# Designing a minibinder against a YozE SAM-like protein

The target is a YozE SAM-like domain-containing protein from Macrococcus.

Target sequence: MKQSSFYHYALTERGAKNEFGIFAEAVFNDLMFPKENLDFEKLSTYIEEYGSSDMSLSTFDKMYEAYQEWLNF

Starting binder sequence: SEELRKALEDKLADVRYKKKQLKKIKERYPILVDNKIPETLKKYGIGPDSPIGKAYTAAMEKEKATQQIEFSSSIAEIENLERAAEEALAALN

Folding the sequences together gives this model.
Amino acid sequence: MKQSSFYHYALTERGAKNEFGIFAEAVFNDLMFPKENLDFEKLSTYIEEYGSSDMSLSTFDKMYEAYQEWLNF
Amino acid sequence: SEELRKALEDKLADVRYKKKQLKKIKERYPILVDNKIPETLKKYGIGPDSPIGKAYTAAMEKEKATQQIEFSSSIAEIENLERAAEEALAALN
Repeated sequence: MKQSSFYHYALTERGAKNEFGIFAEAVFNDLMFPKENLDFEKLSTYIEEYGSSDMSLSTFDKMYEAYQEWLNF
Repeated sequence: SEELRKALEDKLADVRYKKKQLKKIKERYPILVDNKIPETLKKYGIGPDSPIGKAYTAAMEKEKATQQIEFSSSIAEIENLERAAEEALAALN
């Protein structure tokens, strides 16, 4: 079974009233956001090069760690 | 133990919330794409019937279809997690 991508995980945080929710909304509105299973460095590079002002790298770091914990349930 | 039961209940609630959110996104994503196509063409002054406009639209339609499959796959994965959490909680009885 295919493992959920960071993209799909991040979208589950939409509507949260915190930095994760702000990031998730920006991800949803970015149709170019990578939707395949990319590693941390490739996603970080995308966000640095193409991310909107609402895609904070510090928030991404926290969200990627939460995503890894979610995968290991 | 009571700590384990609480942890499983919290996990189950989180999984159910995430399932609900991902199902909503699956329903809304095609609408987002349909709205973005004409916005993008207008932004760059590209006619929808031009060769570039048609190619862009076709690529976005393919992306929309691909993501519906990917959303369904992720929802199925979340449903497996939900089932596993339900079974673990039931085993504490």

All structures and outcomes here come from computation, and none has been measured in an experiment.

## Along the binder's two helices

What happens with Q to A at position 67, in the second helix of a starting binder whose contacts cannot be reliably assigned? Predicted binding is reduced. The variant has no trustworthy placement either, so contacts cannot explain the loss.

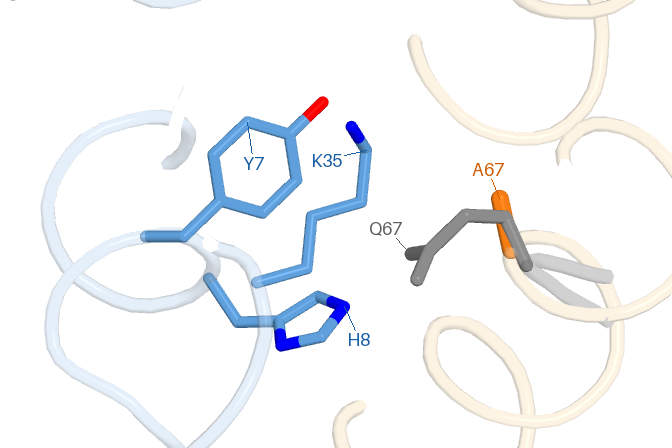
Q to A at binder position 67, with the old side chain gray, the new one orange and target Y7, H8 and K35 blue. Here and below, any dashes link polar atoms that lie close in one sampled model; a bond that most other predictions lack is treated as absent in the text.

How about K to N at position 36 together with S to D at position 73, one in each helix and neither with known partners? This design ranks lower than the start. Its docking remains uncertain, and the two effects cannot be separated.

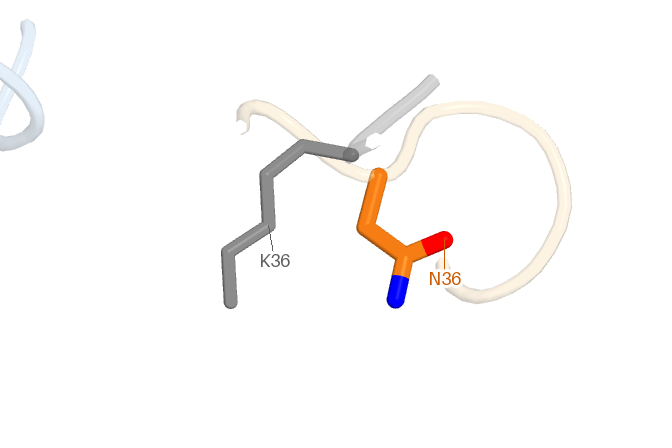
K to N at binder position 36, with the old binder laid onto the new pose and no target residue near enough to draw.

Suppose we exchange a charge for a ring, with E to Y at position 70, another second-helix site without assigned contacts? The result is a predicted loss, again with no dependable pose to interpret. The start remains the running best.

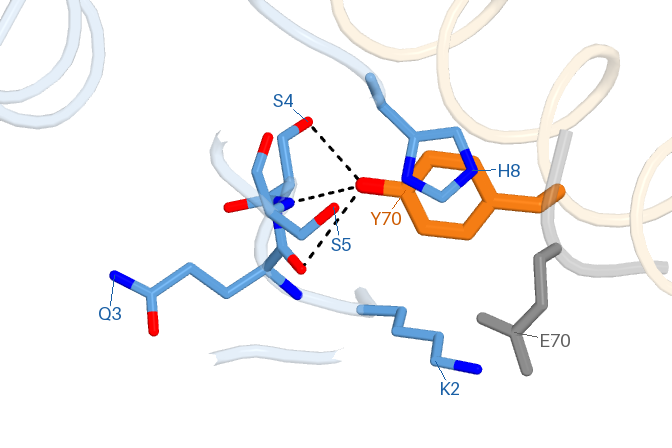
E to Y at binder position 70, with target K2, Q3, S4, S5 and H8.

And L to K at position 81, farther along that helix, where the leucine's partners are also unknown? Predicted binding is greatly improved, and this becomes the running best. The binder now takes a well-defined position, with K81 lying against target W70 and F73 and hydrogen bonding to the backbone of both. Lysine probably suits this end of the target because its carbon chain can rest on aromatic rings while its amino group reaches backbone oxygens. Leucine offers only the carbon.

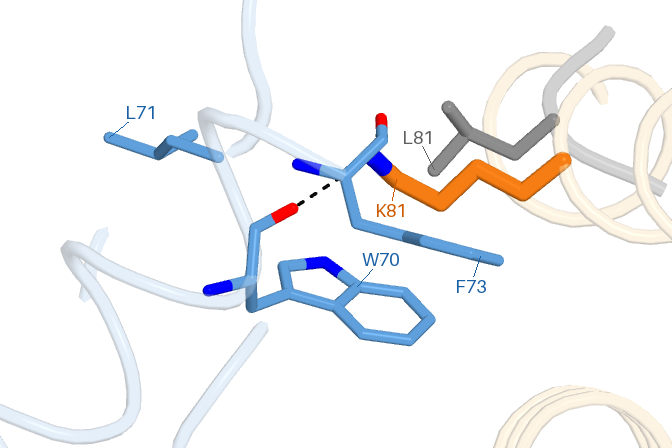
L to K at binder position 81, with target W70, L71 and F73.

## Around the target's H8 and L11

Binder L22, in the first helix, rests on target T12, so what follows from L to H at position 22? Predicted binding is essentially unchanged, and leucine stays. The histidine touches target H8, L11 and T12 and hydrogen bonds to H8, but binder S74 loses its own bond to H8. One bond may simply replace the other.

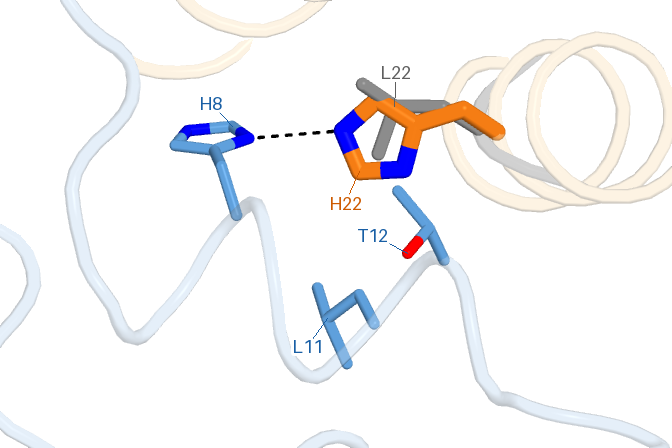
L to H at binder position 22, with target H8, L11 and T12.

What would you expect from F to H at position 71, where the second helix sets a ring against target H8 and L11? The design ranks lower and is dropped. Histidine only grazes those residues and, among other shifts, binder S74 loses hydrogen bonds to target S4 and H8. A smaller, more polar ring probably covers this patch less well.

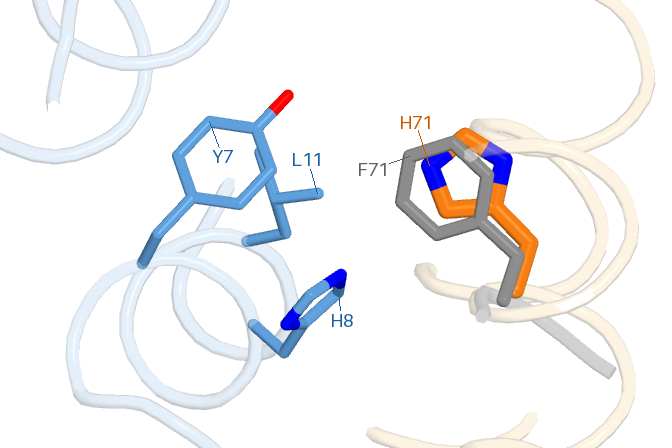
F to H at binder position 71, with target Y7, H8 and L11.

In the first helix, I25 contacts target L11, R14 and F28. How does I to A at position 25 fare? It brings a predicted gain and joins the running best. Alanine touches only target L11, while binder Y29 gains contact with target F28 and binder S74 loses its bond to target H8. The smaller side chain may let its neighbours settle more comfortably, so touching more residues need not mean fitting better.

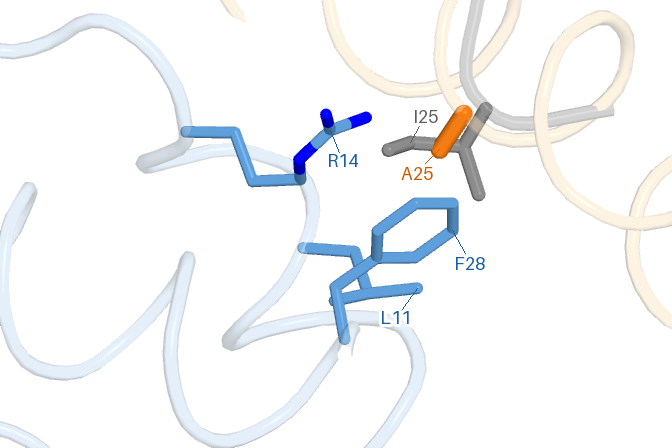
I to A at binder position 25, with target L11, R14 and F28.

## Beside the target's L31

Binder Y29 now lies against target F28, L31 and K35. What if its hydroxyl goes, with Y to F at position 29? The ranking holds about level, and tyrosine is retained. Phenylalanine keeps all three partners, with a few contacts shifting elsewhere, which suggests that the ring does most of the work.

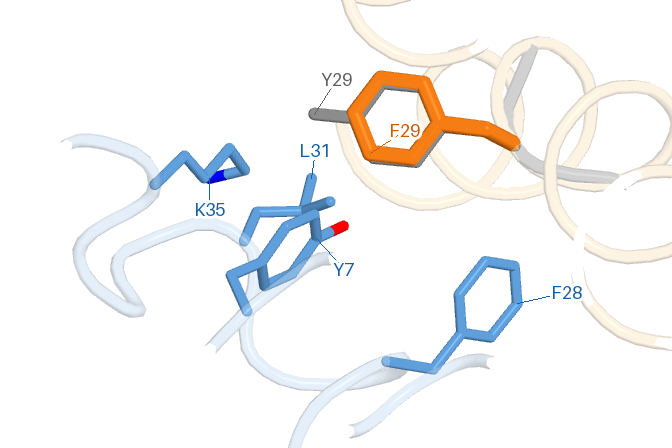
Y to F at binder position 29, with target Y7, F28, L31 and K35.

One turn along, valine touches target L31, so what comes of V to L at position 33? Predicted binding is about the same, and the mutation is not kept. Leucine also meets target L31, but binder Y29 loses that contact, so the added bulk may only redistribute the packing.

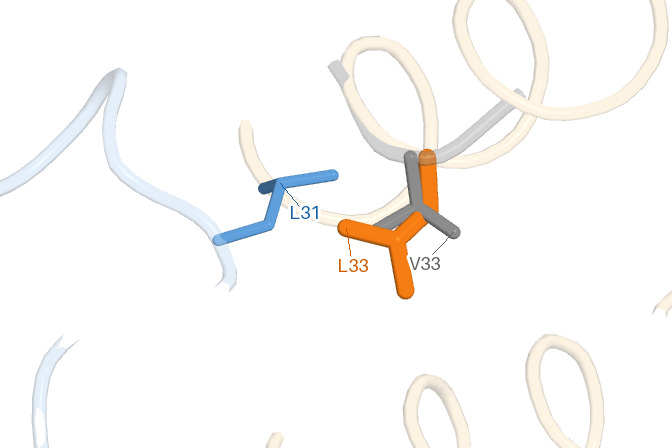
V to L at binder position 33, with target L31.

## The target's Y9, E13 and W70, and the surrounding surface

Binder K18, in the first helix, lies across target Y9, T12 and W70 and forms a salt bridge with E13. Where does K to R at position 18 rank? It comes out roughly even with the running best, which keeps its lysine. Arginine preserves these contacts and adds a hydrogen bond to target T12. Either long, positive side chain appears to serve.

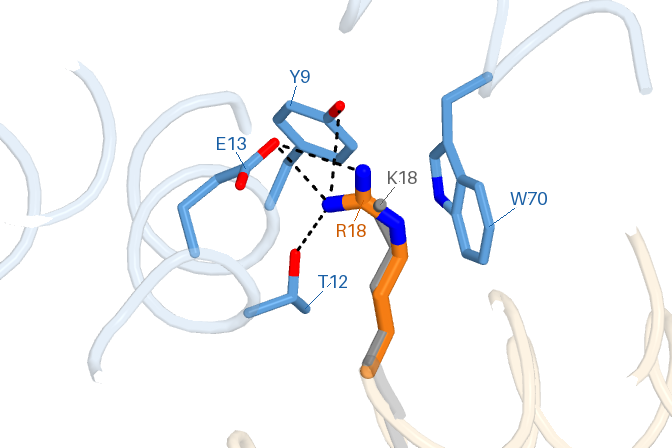
K to R at binder position 18, with target Y9, T12, E13 and W70.

What about K to S at position 18 with K to D at position 81, replacing the lysines that meet target E13 and the backbone of W70 and F73? The predicted loss is large, and both lysines stay. The binder can no longer be placed reliably. Serine cannot form a salt bridge and aspartate cannot donate hydrogen bonds to backbone oxygens, so either mutation, or both, could be responsible.

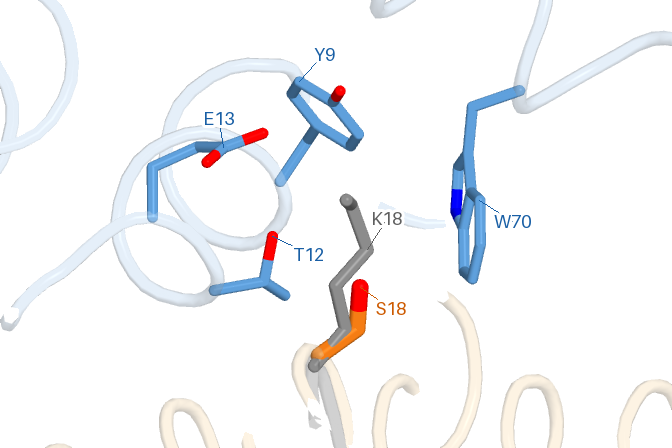
K to S at binder position 18, with the variant laid onto the earlier pose beside target Y9, T12, E13 and W70.

Elsewhere on the first helix, K11 touches target F73, and L32 touches target F28 and L31. How do K to M at position 11 and L to W at position 32 do together? Predicted binding is reduced, and neither is carried forward. Both keep their partners and tryptophan adds target N29, but binder V33 leaves target L31 and binder E63 loses its salt bridge to target K35. Those losses may outweigh the contacts gained, though neither mutation can be singled out.

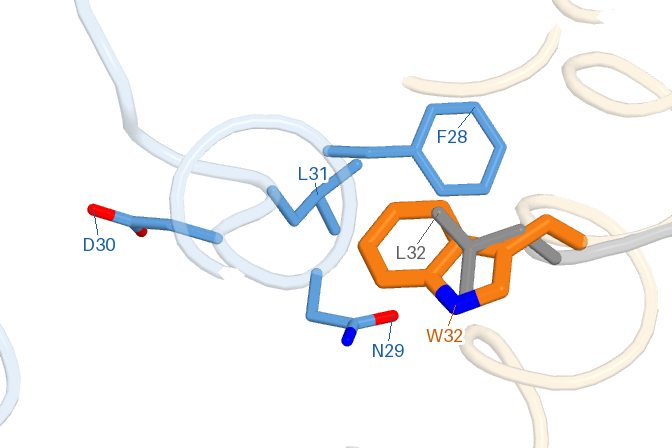
L to W at binder position 32, with target F28, N29, D30 and L31.

With binder A25 in place, what does F to H at position 71 do to the site facing target H8 and L11? Once more the design ranks lower, and phenylalanine stays. Histidine merely brushes target Y7, H8 and L11, although binder L22 now reaches L11. A loss in both backgrounds supports a preference for the larger, nonpolar ring.

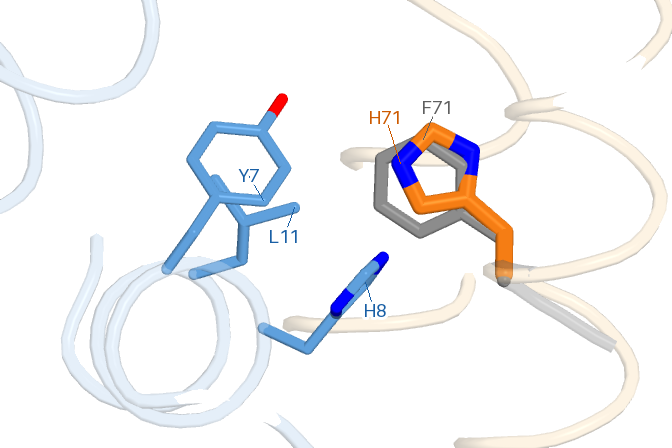
F to H at position 71 in the binder carrying A25, with target Y7, H8 and L11.

What of K to I at position 18 alone, putting a hydrophobic residue where lysine meets target Y9, T12, E13 and W70? Predicted binding falls sharply, and the mutation is discarded. No convincing pose remains. Isoleucine is shorter, branched and uncharged, and since arginine is tolerated, this site probably needs reach and positive charge.

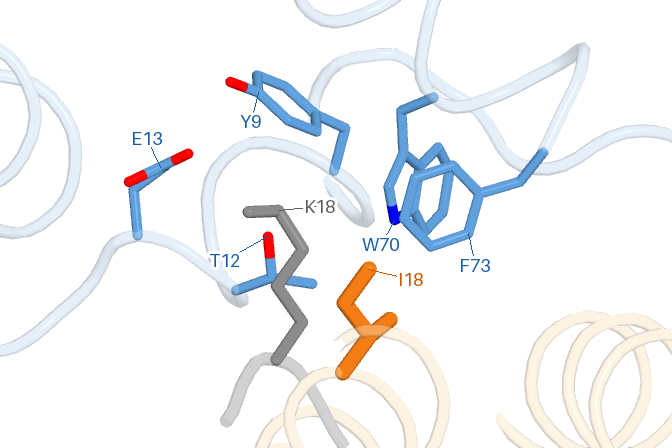
K to I at binder position 18, with target Y9, T12, E13, W70 and F73.

## The target's R14 loop and C-terminal end

Binder Q21 rests on target T12 and R14, while binder A85 hardly reaches target F73. What follows from Q to N at position 21 with A to L at position 85? Predicted binding is improved, and both enter the running best. Asparagine hydrogen bonds to the backbone of target T12, and leucine settles against F73. Binder L22 and E70 also gain contacts with target L11 and H8, respectively. The new bond and the fuller packing may both help, but their shares are unknown.

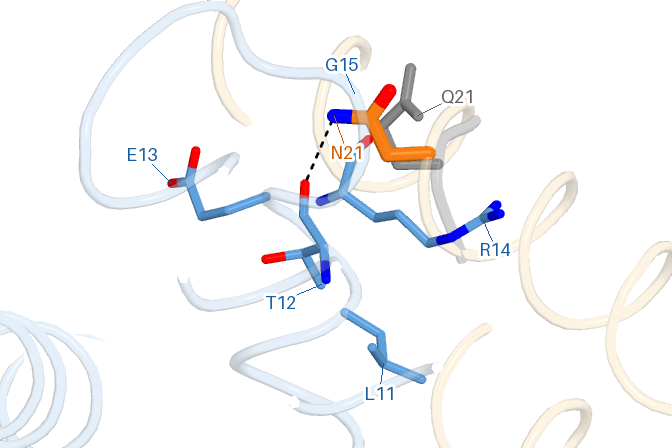
Q to N at binder position 21, with target L11, T12, E13, R14 and G15.

How would you rank Y to F at position 29, facing target F28, L31 and K35, combined with K to Q at position 81, where lysine bonds to the backbone of target W70 and F73? The pair gives a predicted loss and is not kept. Phenylalanine retains its partners, and glutamine touches both target rings but hydrogen bonds only to W70. Binder V15 loses contact with target W70 and F73, binder K18 leaves W70, and binder R28 comes near the like-charged target R14. Since the mutation at position 29 makes little difference alone in an earlier background, losing K81 is the likelier cause.

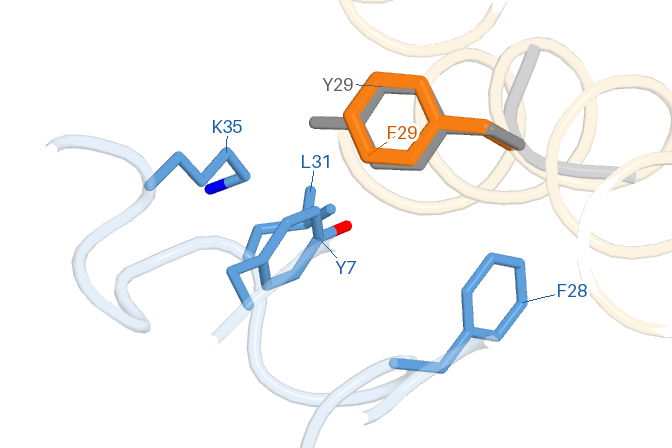
Y to F at position 29 in the binder carrying Q81, with target Y7, F28, L31 and K35.

## The whole interface

The best design overall carries Q to N at position 21, I to A at position 25, L to K at position 81 and A to L at position 85. It ranks far higher than the start, and its interface is predicted with confidence.

Final binder sequence: SEELRKALEDKLADVRYKKKNLKKAKERYPILVDNKIPETLKKYGIGPDSPIGKAYTAAMEKEKATQQIEFSSSIAEIENKERALEEALAALN

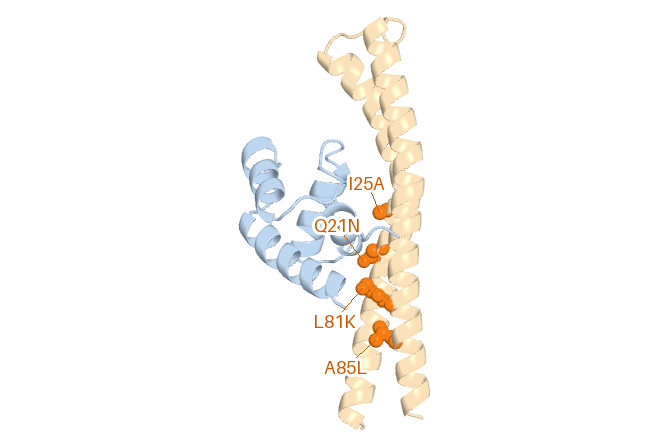
The final complex, with the target pale blue, the binder pale orange and the side chains that differ from the start as orange spheres.

So what does this target want from a binder? Above all, the predictions favor two long, positive side chains: lysine at position 81 for the backbone of target W70 and F73, and lysine or arginine at position 18 for target E13. They also favor phenylalanine at position 71 over target H8 and L11, a small residue at position 25, and the binder pair N21 and L85. Either tyrosine or phenylalanine serves at position 29, against target F28, L31 and K35.

The predictions argue against short, uncharged residues at position 18, histidine at position 71 and giving up the lysine at position 81. Extra bulk beside target L31 brings no predicted gain in the designs tried, so weigh each new contact against those its neighbours lose.